An arginine stands on a strand of the target, a phosphoesterase from Bacillota, next to a patch of leucine and isoleucine side chains. The design considered here, a 76-residue minibinder, lays a strand of its own along that surface. All structures and outcomes are computed, and no statement about binding comes from a measurement.

Target sequence: MKIGVISDTHIPRASKAVPKEVFKIFSGAELIIHAGDIVEEAAIKELESIAPVIAVHGNRDSEELKSSLPENRILTLKGFRIGVLHGHGEKGTTLSRMPEFFKDEALDCIIFGHSHIPYNQMINNTLYFNPGSPTAKKRQKYPSVGIIVLDNEIHASIEYLQTK

Starting binder: MTLEEARERFRRFFEEAGGNPMFLEPDGPNGILLYARRDGRLRPIRLPFESRRERRRAVREYIRLYREWEERRRRQ

Modelled complex:
């Protein structure tokens, strides 16, 4: 199962639309997971042309999206348990909040966003995965998304966009 | 619902979903939402259980049956 993983699209503020390279990278995905800070529902509609979208809300999302989307999700996908949380909060770092939030869960993977920093590391048998932002405009960062492939293992990669 | 009822419901779900069973997630304290892809959309089905213990047992059974269903598809 190929899963497109995206976060912090910030449309229209950071970009007018989902970058077209994302559609090439997500080609053949069966599901798309958005880890929050969507801002405008139109970004979800664009991604739905590829595959169904599962989302959580982030701190920058409208009140409308915050009320229609959950704060977190815990999914059983092909026998893997996957947590999704934007990861915003007041104390600690984005990464440090992940184990605390999911402390009572046995997860194979935690997908998060918020920091705009791509992250892909196994810690204590849990994969921590942040796809970065496809619309990030910061000096030292390339825009990115994620790909997760589920078979007998979890395979995850950060996919960098060619900036235009 | 009982574990045996859940097992039967999962089998029907895999048969009805064809190639598009997607995932499950919790529904409140003791429930499950099952998702299948149909016409490009996710269609949830609600399954209630009496306890968290029964839900956990049902999730393990779902995973087992998913593996069996996936293997049968590979042979076709």

In the starting model, binder L24 shares a backbone hydrogen bond with target T76. On either side of it, F23 rests on target L31, I54, L75 and L77, and E25 forms a salt bridge with the arginine, target R73. A binder loop covers target P52, and the binder's second helix reaches target K78 and G79. Every substitution is in the binder, and each round is made on the incumbent, the best design so far, and compared with it.

Under E25D, predicted affinity moves sharply downward. The original glutamate pairs with target R73 and lies against L75, while the variant has no reliable bound pose. Aspartate keeps the charge but is one methylene shorter, so reach probably matters here as well as charge.

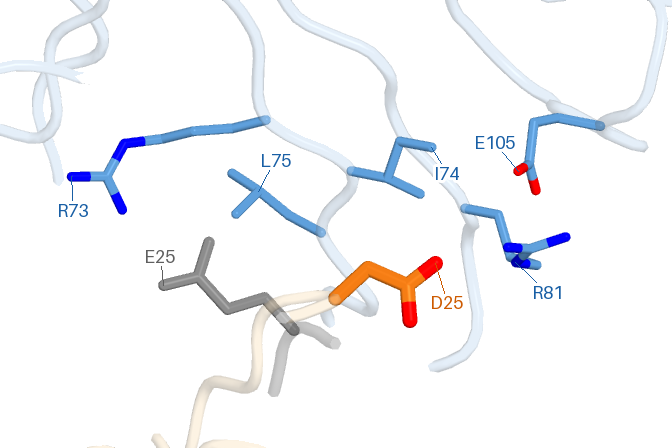
E25D laid onto the earlier design's pose near target R73, I74 and L75, with the old side chain gray, the new one orange and target residues blue. Dashes in these pictures mark polar contacts in a single prediction; the text counts only contacts that most of the models share.

Y66W leaves the modelled complex about as stable as before. Both rings lie against target K78 from the binder's second helix. The lysine's aliphatic stem seems equally well served by either, and the larger ring finds no new partner.

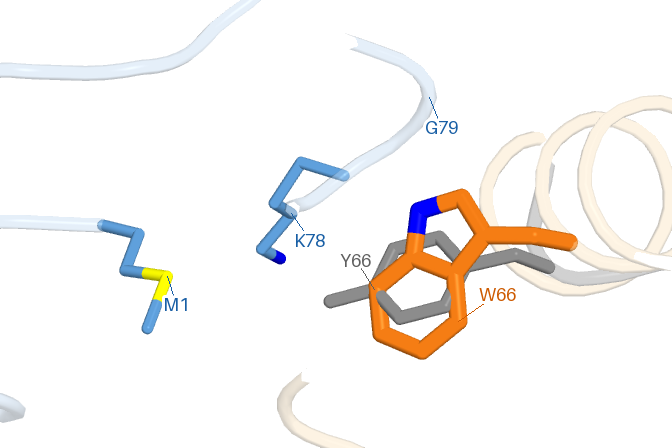
Y66W with target M1, K78 and G79.

If you make M22H+A36F+R73K, predicted binding falls steeply. Of these binder residues, only M22 has steady target contacts, with E30 and L31, and the variant cannot be placed with confidence. Histidine may cover the leucine poorly, or a bulky F36 may disturb the binder's second strand, but the effects cannot be separated.

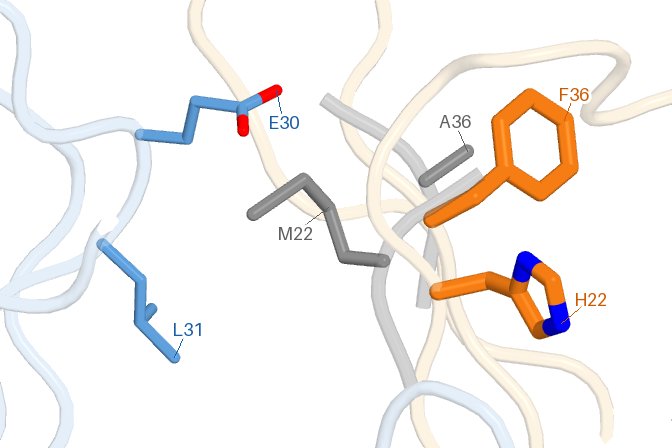
M22H and A36F with target E30 and L31.

Computationally, the binder carrying R37F+G40L binds comparably to the incumbent. R37 touches target P52, and F37 extends that contact to L31 and I54, while position 40 goes from grazing P52 to no steady contact. Meanwhile binder L42 loses P52 and I54, and F23 loses L75. The new ring appears to take over existing coverage more than add to it.

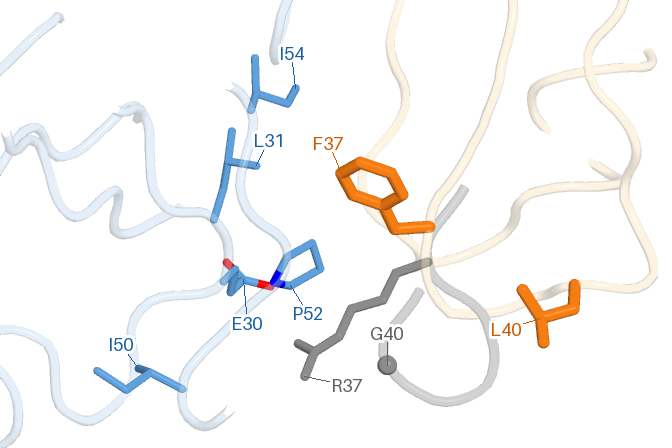
R37F and G40L with target L31, P52 and I54.

Under P21L+V59I, expected affinity moves strongly upward. Binder P21 only brushes target M1, whereas leucine settles against both M1 and L31, extending the hydrophobic contact beside F23. Position 59 skims target T76 with either side chain. The contacts point to L21, although this round does not isolate it. Both substitutions are carried forward.

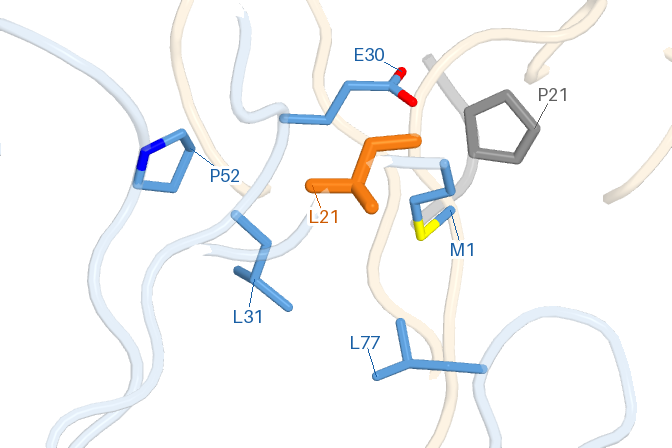
P21L with target M1, E30 and L31.

P26E is predicted to stabilize the complex. Like the proline, E26 lies against target I74, but it adds a backbone hydrogen bond to that residue and a salt bridge with R81, while sitting close to the like-charged E105. Binder E25 also gains packing against target R73. Proline has no amide hydrogen to donate, so removing it plausibly lets the strands pair further. P26E joins the incumbent.

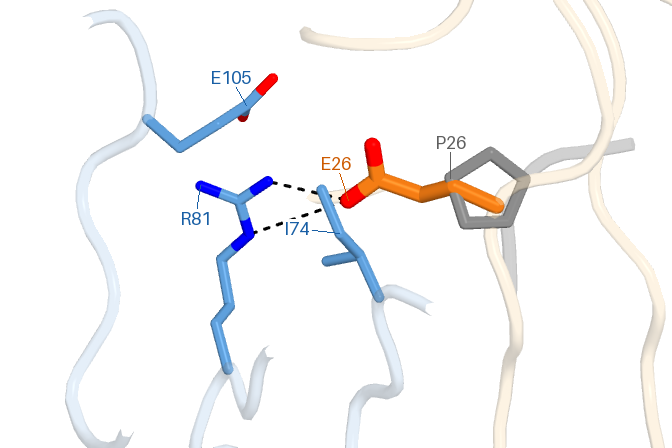
P26E with target I74, R81 and E105.

If you make E25L+Y66H, computed binding drops a long way. L25 gives up target R73 and L75 and instead contacts T76, including through the backbone, which suggests the strand has shifted. H66 no longer holds target K78, binder F23 loses L75, and R37 loses P52. A new salt bridge from binder R56 to target E105 does not compensate. Either substitution could contribute.

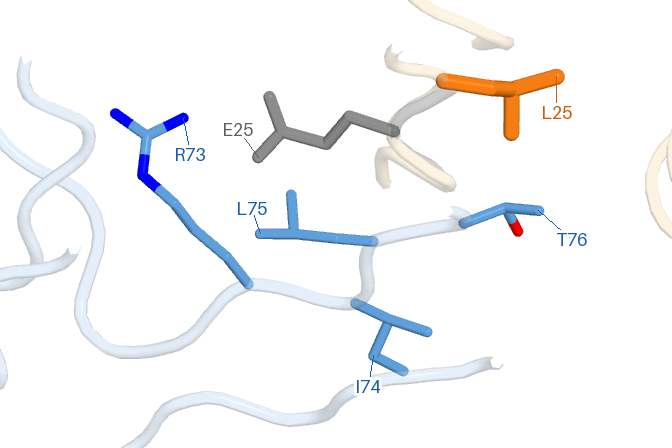
E25L with target R73, L75 and T76.

The binder carrying L21M is modelled to bind about as well as the incumbent. Methionine keeps the leucine's contacts with target M1 and L31 and also reaches E30. Either flexible hydrophobic side chain seems to cover this edge of the patch, and L21 stays.

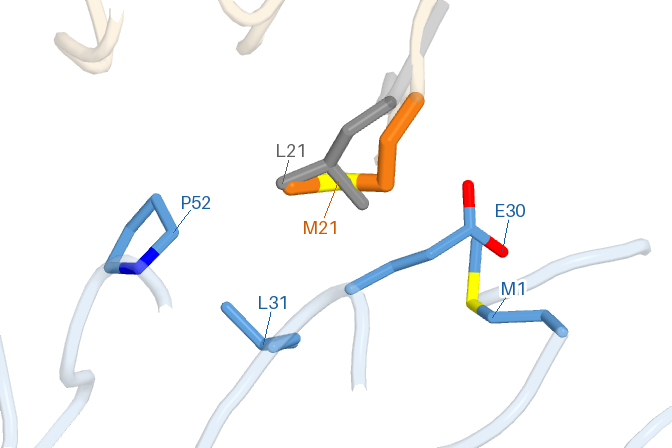
L21M with target M1, E30 and L31.

Under E26I, predicted affinity barely moves. Isoleucine retains the backbone hydrogen bond and packing with target I74, but drops both the salt bridge to R81 and the like-charge approach to E105. Those charge effects may roughly cancel, which makes the backbone bond the likelier source of the earlier gain from P26E.

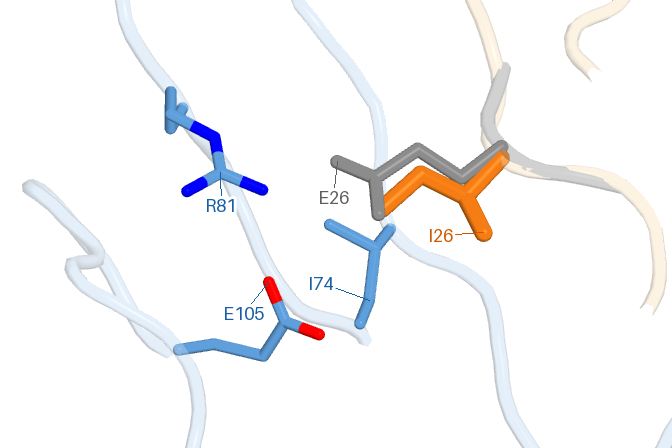
E26I with target I74, R81 and E105.

L24S+E25Y+E26V greatly destabilizes the modelled complex. This stretch of the binder normally pairs with target T76 and I74 and bridges to R73 and R81, and the variant yields no trustworthy pose. Serine offers less packing than leucine and favors strands less, while tyrosine cannot supply the negative charge. No single substitution can be blamed.

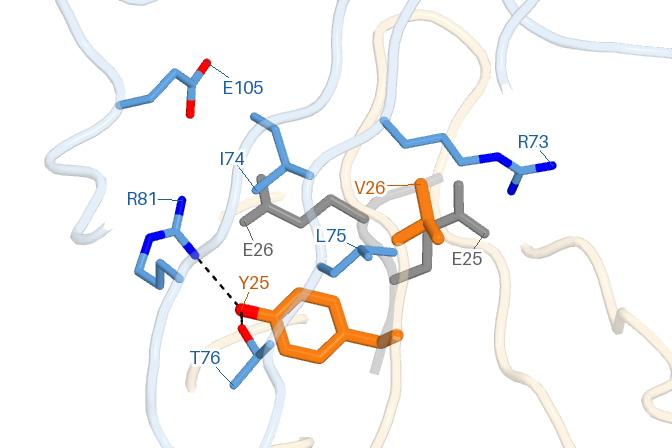
E25Y and E26V with target R73, I74, L75 and R81.

If you make P29E, predicted binding stays about where it is. This binder loop position has no lasting contact with the target before or after, so the added charge has no evident partner. The incumbent keeps its proline.

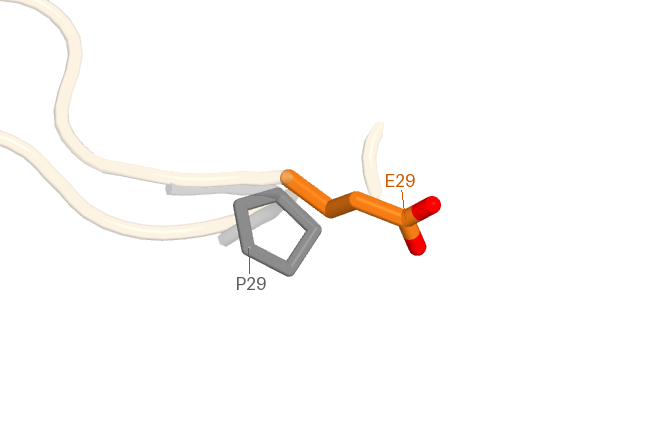
P29E, with no target residue close enough to be drawn.

Computationally, the binder carrying F23H+E25Y+I59Q binds far less favorably than the incumbent. No dependable pose remains. Histidine is smaller and more polar than F23, and probably a poor match for target L31, I54, L75 and L77. The same variant removes the charge facing target R73 and alters a marginal contact with T76, so the cost of F23H alone is unknown.

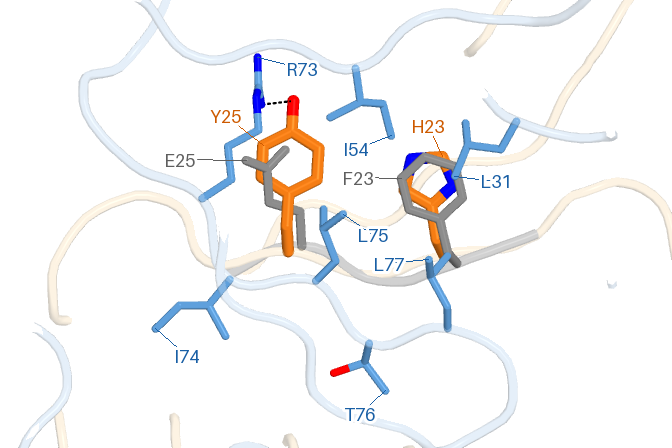
F23H and E25Y with target L31, I54, R73, L75 and L77.

Under L21H+E25Y+Y66E, expected affinity moves far downward. The incumbent uses these positions to contact target M1 and L31, R73 and L75, and K78, respectively, and the variant has no settled placement. All the variants with E25Y fare this badly, which casts suspicion on it, though each also changes other contact residues.

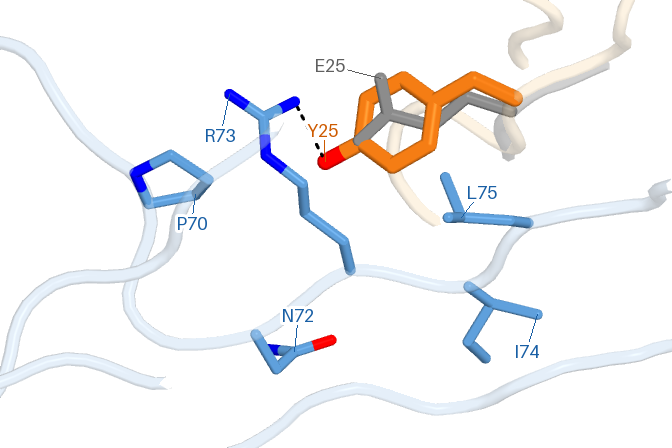
E25Y with target R73, I74 and L75.

L21F+L42F+R74L is predicted to destabilize the complex. F21 adds target E30 and L77 to the leucine's contacts, and binder R37 gains a hydrogen bond to the backbone of E30. However, F42 keeps only target P52 and loses I54, and replacing binder R74 removes a hydrogen bond to target N152. The losses may outweigh the gains, or the larger rings may fit less comfortably.

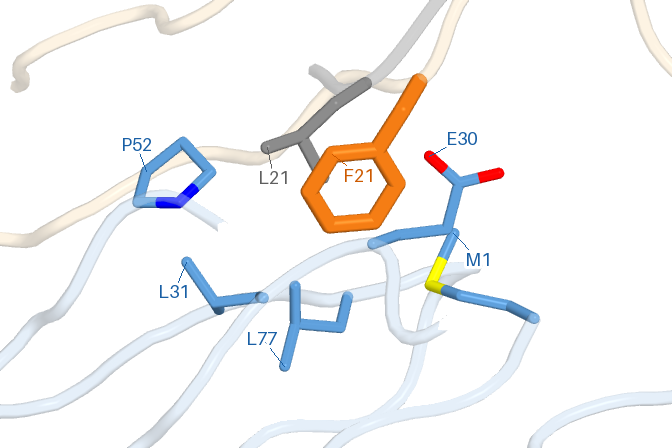
L21F with target M1, E30, L31 and L77.

If you make E26Y+Y35W+R41E, computed binding is essentially unchanged. Y26 keeps the backbone bond and packing with target I74, without the glutamate's charge interactions. Binder position 35 still only grazes target R73, position 41 remains without a steady partner, and L21 slips off target L31. The result again suggests that position 26 works mainly through its backbone.

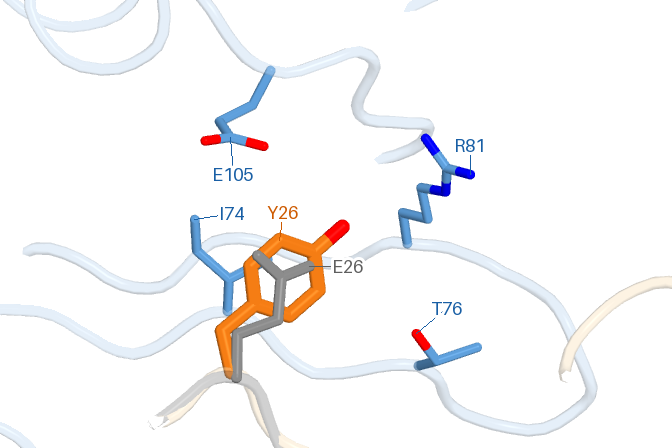
E26Y with target I74, R81 and E105.

The binder carrying E25K+R74D is modelled to bind much less favorably than the incumbent. K25 still lies against target R73 and L75, but puts a positive charge beside the arginine where there was a salt bridge. D74 loses the hydrogen bond to target N152, and binder L21 loses L31. Repulsion is a likely contributor, consistent with the other replacements of E25, though R74D may share the cost.

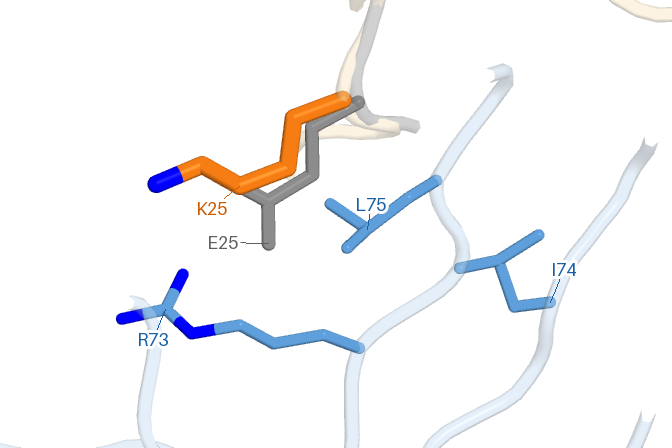
E25K with target R73, I74 and L75.

Under E50P, predicted affinity holds roughly level. Neither side chain makes steady contact with the target, and this binder loop apparently accommodates proline's restricted backbone. The incumbent keeps E50.

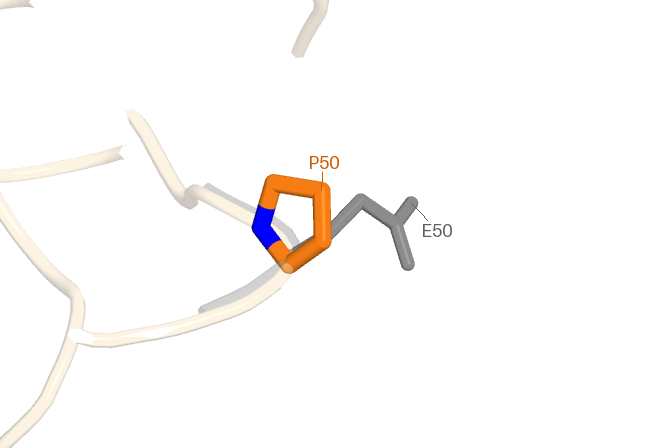
E50P, with no target residue close enough to be drawn.

L21A+L24R+R67I severely destabilizes the computed complex. No convincing pose is found. Alanine is probably too short to cover target M1 and L31, and arginine puts a long, charged side chain where L24 lies against T76. Binder R67 only just reaches target G79 in the incumbent, so the first two substitutions are the likelier causes, though neither is tested alone.

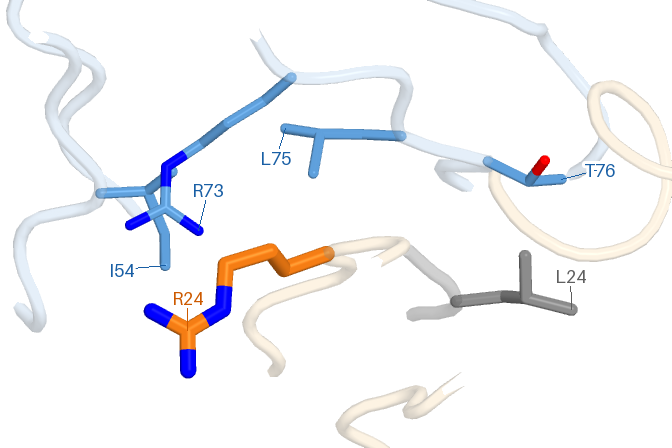
L24R laid onto the earlier design's pose, with target R73, L75 and T76.

If you make G18A+P29E+I59V, predicted binding goes up. Binder positions 18 and 29 have no steady target contact before or after, and V59 lightly touches target T76 and R81 where isoleucine brushed only T76. These contacts do not explain the gain. P29E made little difference alone, and the parts played by the other two are unresolved. All three are kept, and the return to V59 supports P21L as the useful half of the earlier pair.

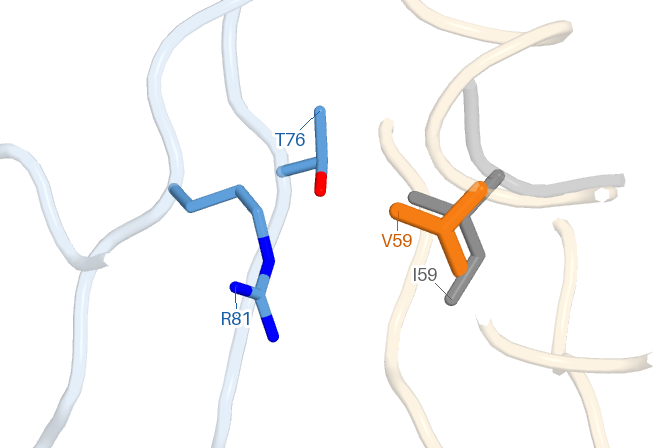
I59V with target T76 and R81.

That variant is the best design overall. It differs from the start by G18A+P21L+P26E+P29E and is predicted to bind far better, with a confidently modelled interface.

Final binder: MTLEEARERFRRFFEEAAGNLMFLEEDGENGILLYARRDGRLRPIRLPFESRRERRRAVREYIRLYREWEERRRRQ

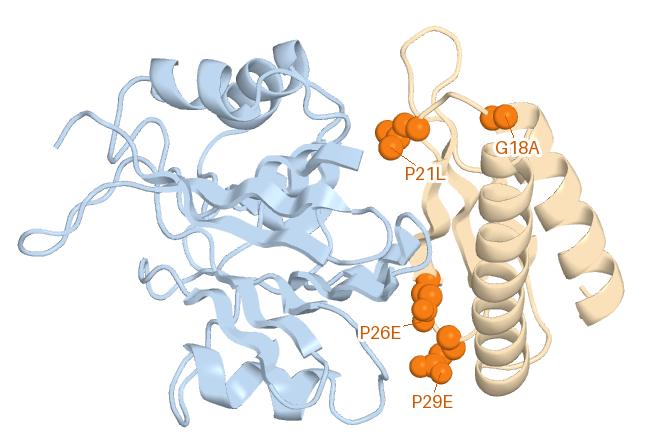
The whole final complex, with the target pale blue, the binder pale orange and the side chains that differ from the start as orange spheres.

Against this target, the predictions favor a binder strand that pairs with the backbone of target I74 and T76. Binder L24 supplies the bond to T76, and position 26 supplies the one to I74, where glutamate, isoleucine and tyrosine all serve and proline is best avoided. Between them, position 25 calls for glutamate, with both the charge and the length to meet target R73. Every variant that replaces it is predicted to bind far worse, including the one whose only change is aspartate.

Beside that strand, the models favor hydrophobic cover for target L31, I54, L75 and L77, with phenylalanine at binder position 23 and leucine or methionine at 21. Binder R37 and L42 cover target P52. Variants that put small or polar residues at positions 21 to 24 all lose a reliable pose, though always alongside other changes, and added aromatic bulk around the patch brings no predicted gain.

The binder's second helix completes the modelled interface. Y62 and I63 rest on target T76, while E70 and a large aromatic at 66, tyrosine or tryptophan, hold target K78. Binder R52 and R56 form salt bridges with target E105, R67 bonds to the backbone of G79, and R74 bonds to N152. None of these arginines is tested alone, but both variants that replace binder R74 are predicted to bind worse, so the predictions favor keeping it.